# Lab Notebook: Reshaping a Nanobody Interface on a DUF3253 Domain

## The starting design and how it sits

The target is a DUF3253 domain-containing protein from Alphaproteobacteria, possibly one domain of a longer chain. The binder is a nanobody, a single antibody domain that contacts its target mainly through three loops, CDR1 to CDR3. Residues are numbered sequentially along each chain.

Target sequence: MQKQSDNAVIDRTIMALLATLESGKSLDPTLVARQIAGPDEQKWRLVMKPIRARAIALAHDESLVILRKGKPADPDNFKGLYRLGPVE

Starting binder sequence: DVQLQESGGGLVQAGGSLRLSCAASGSIFSLIFMGWWRQAPGKEREFVARIDRFGVIRLADSVKGRFTISIDSAENTLALQMNRLKPEDTAVYYCFARTSGRYWGQGTQVTVSS

Structure prediction before any mutation:
């Protein structure tokens, strides 16, 4: 189980990157992974599952929206590639 | 439960400034974010600004460079500094807090005259 401090790093990174988006854009979760773990895919891919878990939690908090094919997805029931969008 | 009370609204000439405050009373454990929304007559409530528990700020495009949001955690107050106000900023401004629940203030009127 991921420690609370690791969750805070992921959450802060997601929210900071979302805040830099131009209007109408979305955030690739692999960018979050590279921001946390650096450019080495063998390292950043290991944080993809924790990132997904935090994205779901943040979506429930109404801090972001999970997007599939440009449309909001149910955070409790989605599969495959996704992106992250800001909420207002 | 959390109760939110806005203050600082009023009538101001275009180009002027106002500072809104939102006092939170009750328990704010597990605060996720606070923010400001506004509603002009005949329009839907629209986002103005929010700040989360990490201090990450988002502002609506229409207010960037003019408005500043902050939290004073020692006094449990959220502030919105509004500079270079325009007539289109005229609205009722609502404070919002997201914790385990959702809490809105009753609103404070801001009127910007030309």

All structures and outcomes here come from a structure prediction model; no assay has measured any of them.

In the starting pose, the binder sits over a helical face of the target and the loops beside it. CDR2 does much of the work. Binder Phe54 rests on target Ala8, Asp11 and Arg12, Val56 sits against Met15 and Ala16, and Arg58 lies along Pro86. Binder Arg53 forms a salt bridge with target Asp11, although target Arg54, of like charge, is close by. The side chain of binder Arg50 hydrogen-bonds to the backbone of Glu62.

CDR3 brings two more arginines. Arg98 pairs with target Glu62 and hydrogen-bonds to the backbone of His60 and Asp61, while Arg102 also pairs with Glu62. In CDR1, Ile32 packs against target Asp61. Framework residues Trp37 and Phe47 lean on target Glu88.

## The CDR3 tip, CDR1 and the middle of CDR2

The first round makes one swap, Thr99Asp, in CDR3. Thr99 has no steady contact with the target, though it neighbors Arg98, which does. The swap is predicted to bind far worse, and the starting design remains the baseline. The model no longer settles on a trustworthy placement, so there are no new contacts to read. The old contacts do not explain the size of the drop; one possibility is that a negative charge is unwelcome near acidic target residues such as Glu62.

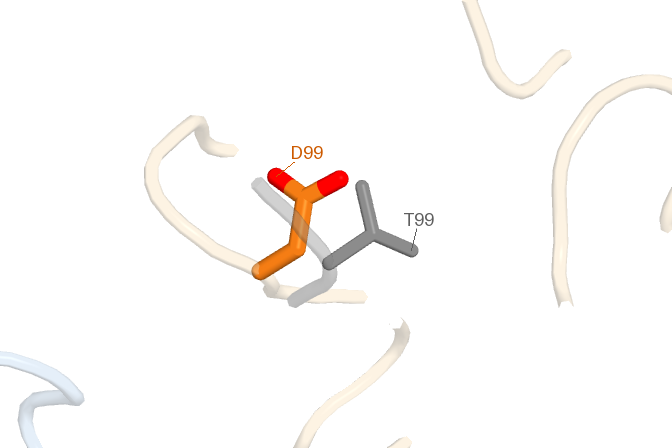
Thr99Asp, with the old side chain in gray and the new one in orange, laid onto the earlier design's pose; no target residue, which would be blue, is close enough to be drawn. Each close-up shows one of several predicted models, with close polar atoms joined by dashes; the discussion ignores those that don't recur across predictions.

The next round pairs Ile32Val in CDR1 with Phe54Pro in CDR2. Ile32 touches target Asp61, and Phe54 covers Ala8, Asp11 and Arg12. Computed binding goes down sharply, and the pair is dropped. With no reliable pose, neither new side chain can be assigned a contact. Proline lacks phenylalanine's aromatic ring and stiffens the backbone, which may matter here, but the two swaps cannot be separated.

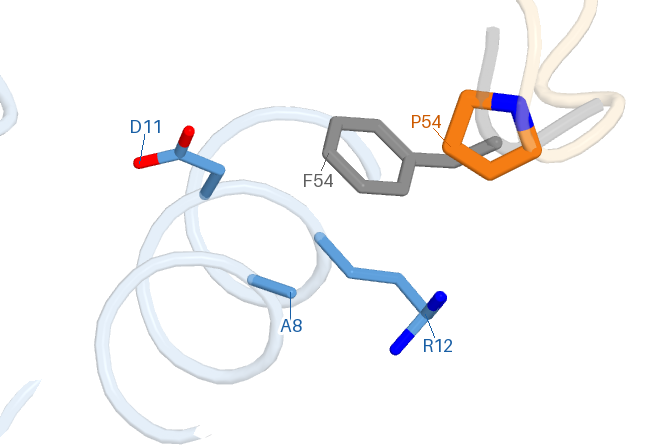
Phe54Pro laid onto the earlier design's pose, with target residues Ala8, Asp11 and Arg12.

Another pair follows: Ile32Ser and Val56Asn. Ile32 again starts against Asp61, while Val56 starts on the nonpolar surface of Met15 and Ala16. This combination is expected to reduce affinity by a wide margin, so the baseline is unchanged. The binder's placement is again uncertain. Both swaps replace a nonpolar side chain with a polar one, a plausible handicap, particularly for position 56 beside Met15 and Ala16. The round does not show which swap does the damage.

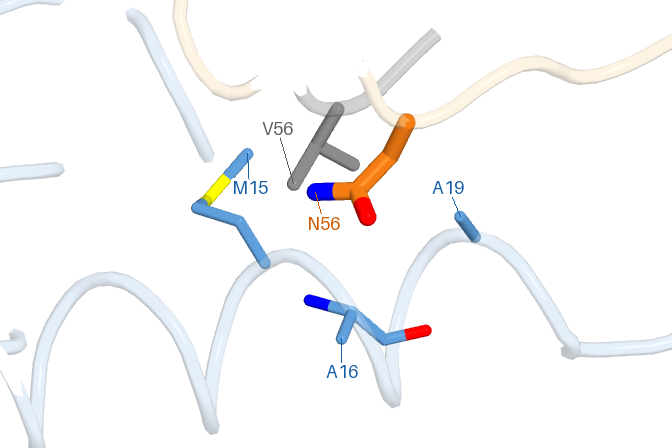
Val56Asn beside target residues Met15, Ala16 and Ala19.

## The far end of CDR2 and its CDR1 neighbors

This round is the single swap Arg58Lys, near the end of CDR2, where Arg58 packs on target Pro86. It is predicted to bind better, and Lys58 is carried into the new baseline. Lys58 now sits against target Ala19, and its side chain hydrogen-bonds to the backbone of Leu21.

The whole pose shifts as well. Ile32 moves from Asp61 to Glu62, Arg50 hydrogen-bonds to the backbone of Val87, and Arg53 gains a hydrogen bond to Ser63. Trp37 and Phe47 lose their contacts with Glu88. Both side chains at 58 are positively charged, so charge alone is unlikely to explain the gain; lysine's slimmer end may suit the shifted pose better.

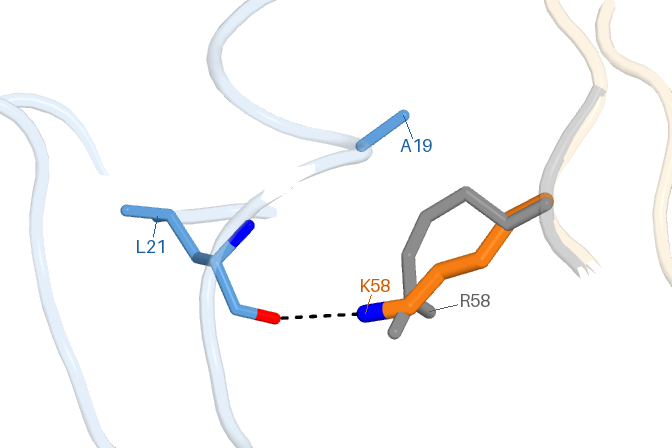
Arg58Lys beside target residues Ala19 and Leu21, with the old binder laid onto the new pose.

Attention moves to CDR1 with Phe33Arg. In the current baseline, Phe33 packs on target Glu88, so an arginine here could look like a chance for a salt bridge. The swap is nevertheless predicted to be strongly deleterious, and Phe33 stays. The model finds no dependable pose in which Arg33 makes that pairing. Loss of the aromatic, nonpolar surface is a likely part of the problem.

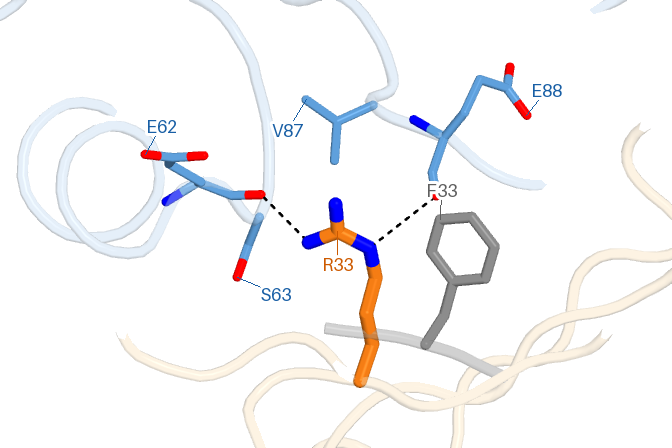
Phe33Arg near target residues Glu62, Ser63, Val87 and Glu88.

Two swaps arrive together next, Ile32Leu and Phe54Met. Ile32 now packs on Glu62. Phe54 lies against Asp11, Met15 and Leu58, and its own backbone hydrogen-bonds to Arg12. Computed binding falls far below the baseline, which is kept. No new contact can be read with confidence. Both replacements are nonpolar, so hydrophobic character alone does not seem to be enough; the change in side-chain shape, including the lost ring at 54, may matter. The blame cannot be divided between them.

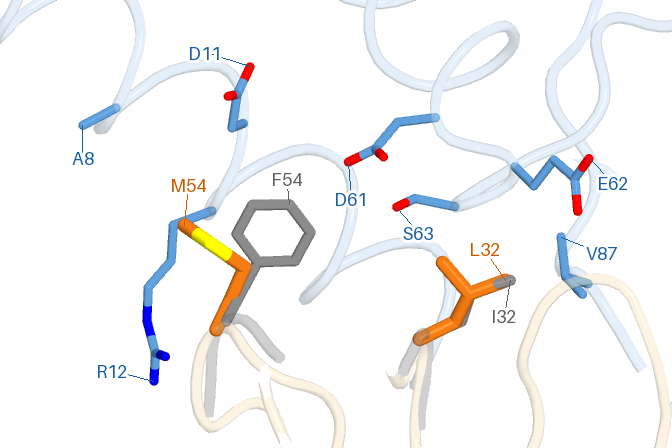
Ile32Leu and Phe54Met laid onto the earlier design's pose, with target residues Ala8, Asp11, Arg12, Asp61, Glu62, Ser63 and Val87.

## Polar and peripheral contacts

The following round combines Arg50Ser in CDR2 with Thr99Ile in CDR3. Arg50's side chain hydrogen-bonds to the backbone of target Val87; Thr99 only grazes Glu62. The pair is expected to reduce affinity greatly, and neither swap is kept. The predicted complex loses its definition, leaving no new contacts to compare. Serine is much shorter than arginine and may not reach the same backbone, but Thr99Ile could also contribute.

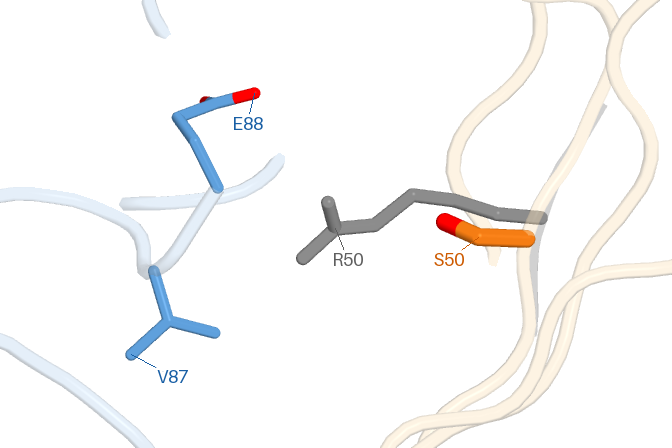
Arg50Ser near target residues Val87 and Glu88.

Phe54Glu and Ser100Gly are tried together. Phe54 still covers Asp11, Met15 and Leu58, with its backbone bonded to Arg12, while Ser100 has only a marginal contact with Glu62. This double swap is predicted to bind far worse, and the baseline holds. Its pose is too uncertain to show whether Glu54 finds a partner. A negative charge close to Asp11 and on nonpolar Met15 and Leu58 is a reasonable suspect, even with Arg12 nearby, although Ser100Gly is not ruled out.

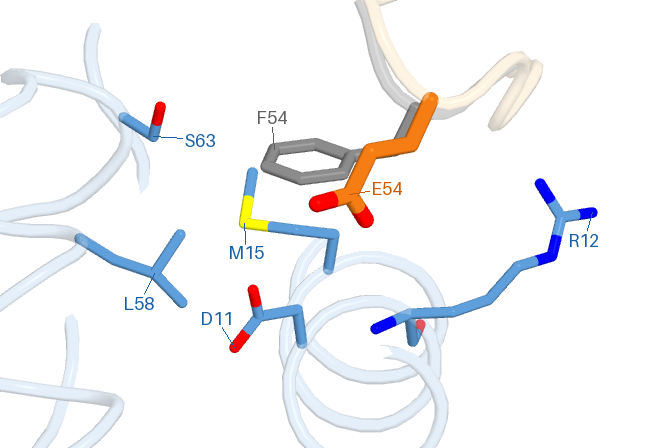
Phe54Glu laid onto the earlier design's pose, with target residues Asp11, Arg12, Met15, Leu58 and Ser63.

Position 33 returns with Phe33Gly. The phenylalanine is still packed on target Glu88, and glycine removes its side chain altogether. Computed binding goes down by a large amount, so Phe33 is retained. Once more there is no firm placement to inspect. Arginine and glycine differ greatly in size and charge, but neither offers an aromatic ring, which fits the idea that the ring is useful here.

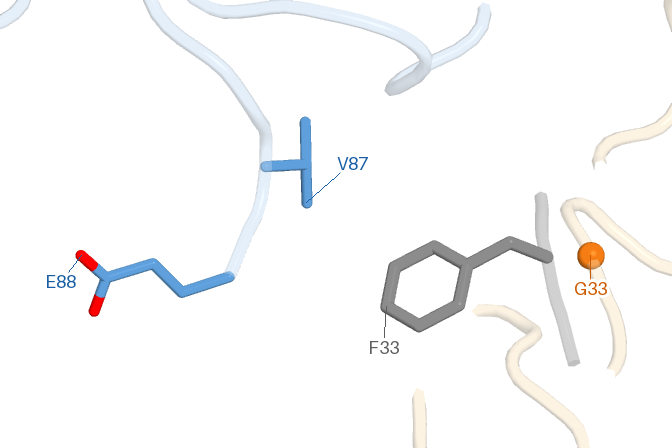
Phe33Gly near target residues Val87 and Glu88.

The next round joins Gly55Lys and Lys58Phe, both in CDR2. Gly55 scarcely meets target Arg12, whereas Lys58 packs on Ala19 and hydrogen-bonds to the backbone of Leu21. The pair is predicted to be beneficial, and both swaps enter the baseline. Phe58 now spans Met15, Leu18, Ala19 and Pro86, while Lys55 has no steady target contact.

The pose shifts again: Ile32 returns to Asp61, Phe47 regains Glu88, and Arg50 hydrogen-bonds to the backbone of Ser63. Arg53 loses its bond to Ser63, and Phe54 loses its backbone bond to Arg12. The broad nonpolar contact of Phe58 is the likelier source of the gain, but this round does not isolate it from Lys55.

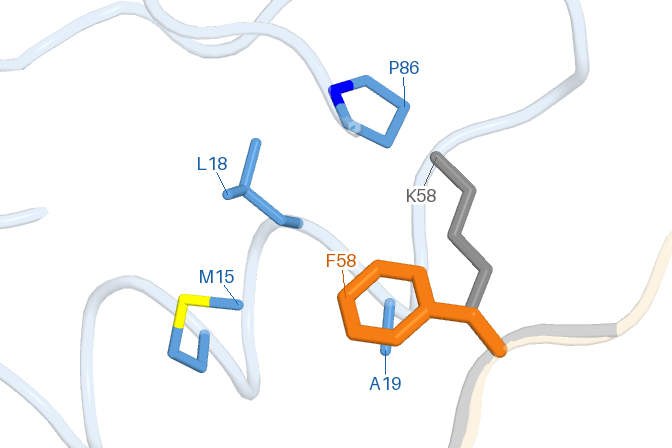
Lys58Phe beside target residues Met15, Leu18, Ala19 and Pro86, with the old binder laid onto the new pose.

## The arginines facing the acidic residues

Arg53Asn and Arg98Trp form the next pair. Arg53 holds a salt bridge with target Asp11, despite the nearby positive charge of target Arg54. Arg98 pairs with Glu62 and hydrogen-bonds to the backbone of His60 and Asp61. The model expects much weaker binding, and both arginines remain. No reliable interface replaces the old one. Each swap removes a positive charge that faces an acidic target residue, a likely cost, but their effects are not separated here.

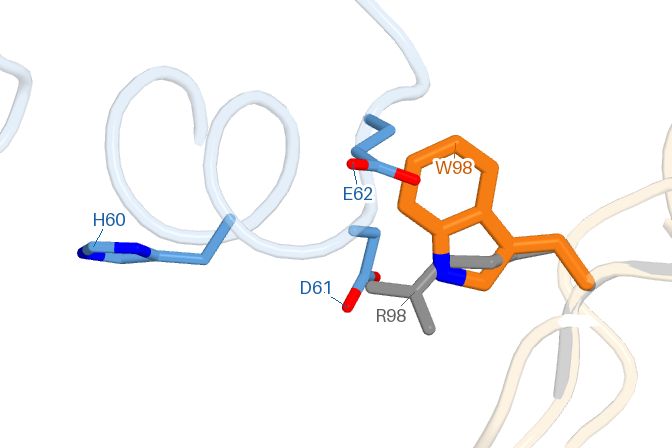
Arg98Trp laid onto the earlier design's pose, with target residues His60, Asp61 and Glu62.

Arg98Ser tests the CDR3 position alone. The arginine it replaces has the same salt bridge to Glu62 and the same backbone hydrogen bonds to His60 and Asp61. On its own, this swap is predicted to be severely deleterious, and the baseline keeps Arg98. The model cannot place the variant confidently. Serine is polar but short and uncharged, so it cannot replace the salt bridge; that loss probably contributes.

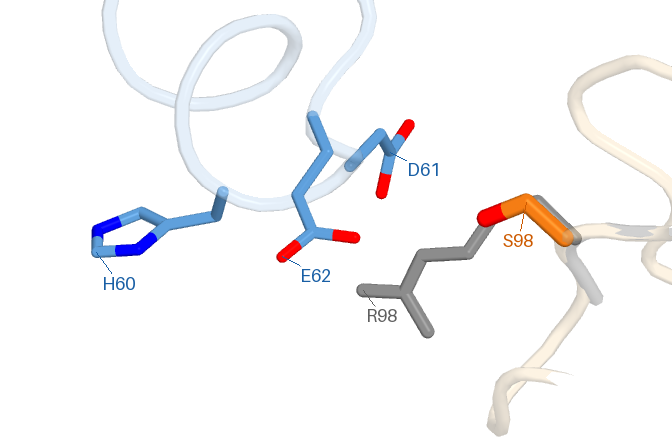
Arg98Ser laid onto the earlier design's pose, with target residues His60, Asp61 and Glu62.

## CDR2 across the helix

Phe58Arg puts arginine back at position 58, now with Lys55 present. Phe58 packs on Met15, Leu18, Ala19 and Pro86. The swap is predicted to bind far worse, so Phe58 stays. This time the new contacts can be read: Arg58 packs on Pro86 and forms a salt bridge with Glu88. Elsewhere, Arg50 loses its hydrogen bond to the backbone of Ser63, and Arg98 loses its bond to that of Asp61. The new salt bridge apparently does not make up for the nonpolar contacts and hydrogen bonds given up.

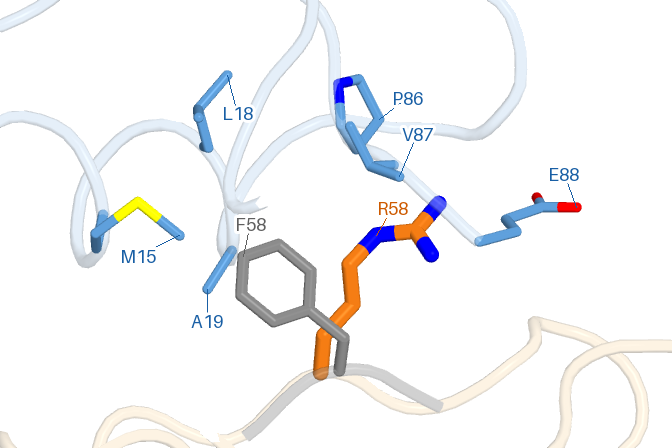
Phe58Arg beside target residues Met15, Leu18, Ala19, Pro86, Val87 and Glu88.

Arg53Tyr is a single swap at the residue that pairs with target Asp11 and sits near target Arg54. Tyrosine would remove the like-charge clash while keeping a large side chain. Even so, computed binding drops steeply, and Arg53 is retained. The variant has no well-defined pose. Tyrosine can form hydrogen bonds but lacks the positive charge for a salt bridge with Asp11, the probable weakness.

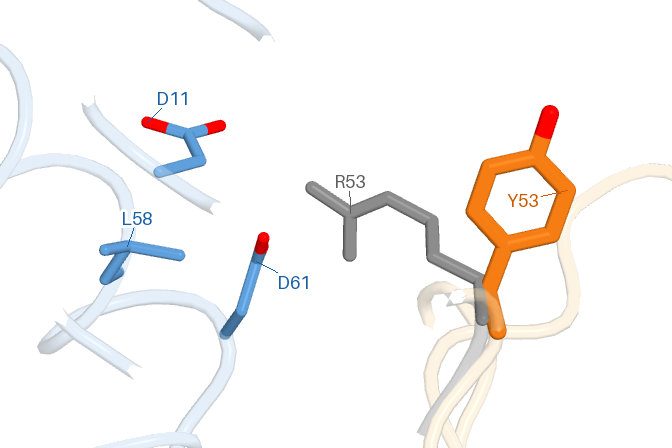
Arg53Tyr laid onto the earlier design's pose, with target residues Asp11, Leu58 and Asp61.

The same position then takes Arg53Leu, again replacing the partner of Asp11. This swap is expected to reduce affinity strongly, leaving the baseline as it was. Its placement is equally unsettled. Leucine is nonpolar and uncharged, so it too leaves Asp11 without its salt bridge.

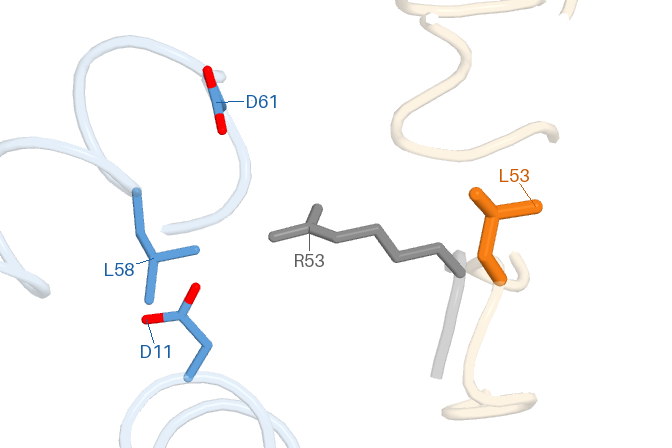
Arg53Leu laid onto the earlier design's pose, with target residues Asp11, Leu58 and Asp61.

Val56Met changes the residue that packs on target Met15 and Ala16. It is predicted to bind better and becomes part of the baseline. Met56 keeps both contacts, and neighboring Phe54 now also packs on Met15. Methionine is longer than valine and still nonpolar, so it may cover this surface more fully.

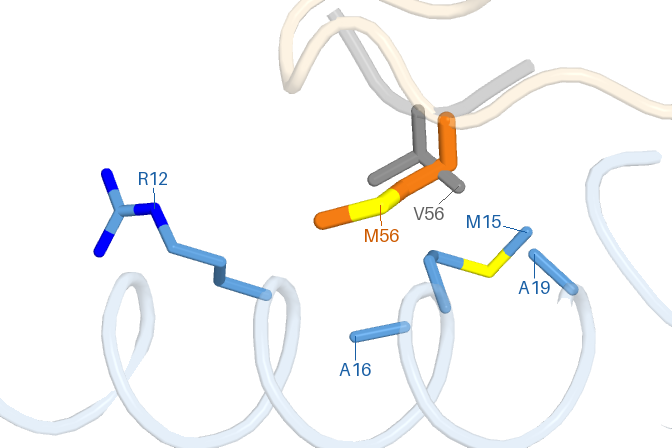
Val56Met beside target residues Arg12, Met15, Ala16 and Ala19.

## The best design and what this target wants

The best design overall carries Gly55Lys + Val56Met + Arg58Phe relative to the start, and its predicted binding is far better. The model is confident in its interface, which also includes a hydrogen bond from binder Asp61 to target Ser23.

Final binder sequence: DVQLQESGGGLVQAGGSLRLSCAASGSIFSLIFMGWWRQAPGKEREFVARIDRFKMIFLADSVKGRFTISIDSAENTLALQMNRLKPEDTAVYYCFARTSGRYWGQGTQVTVSS

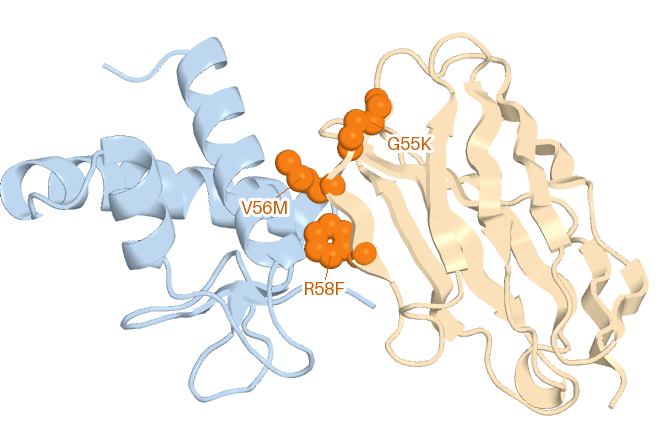
The whole final complex, with the target in pale blue, the binder in pale orange, and the side chains that differ from the start as orange spheres.

The predictions favor a binder that combines a nonpolar CDR2 surface with well-placed positive charges. At position 58, a large aromatic side chain suits target Met15, Leu18, Ala19 and Pro86. Lysine is predicted to beat arginine there in the starting design, and phenylalanine is predicted to do far better than arginine in the later one. How much Lys55 adds is unresolved. At 56, a long, flexible nonpolar side chain is favored against Met15 and Ala16; asparagine looks unsuitable, though it was tried only alongside a CDR1 swap.

Positions 53 and 98 favor arginine, facing target Asp11 and Glu62 respectively. Uncharged replacements at either are predicted to be costly, even when they are large or can form hydrogen bonds. Arg102 also pairs with Glu62 and is sensible to keep, although it was never varied.

Position 33 favors phenylalanine beside Glu88 over both arginine and glycine. Keeping Phe54, Ile32 and Arg50 is the cautious choice, since every swap at these positions came with another and their separate effects are unknown. At the CDR3 tip, the predictions advise against aspartate at 99, even though Thr99 makes little contact itself.

The broader lesson is to avoid trading nonpolar coverage of the helix for a single new salt bridge, and to avoid removing the positive charges that already face the target's acidic residues.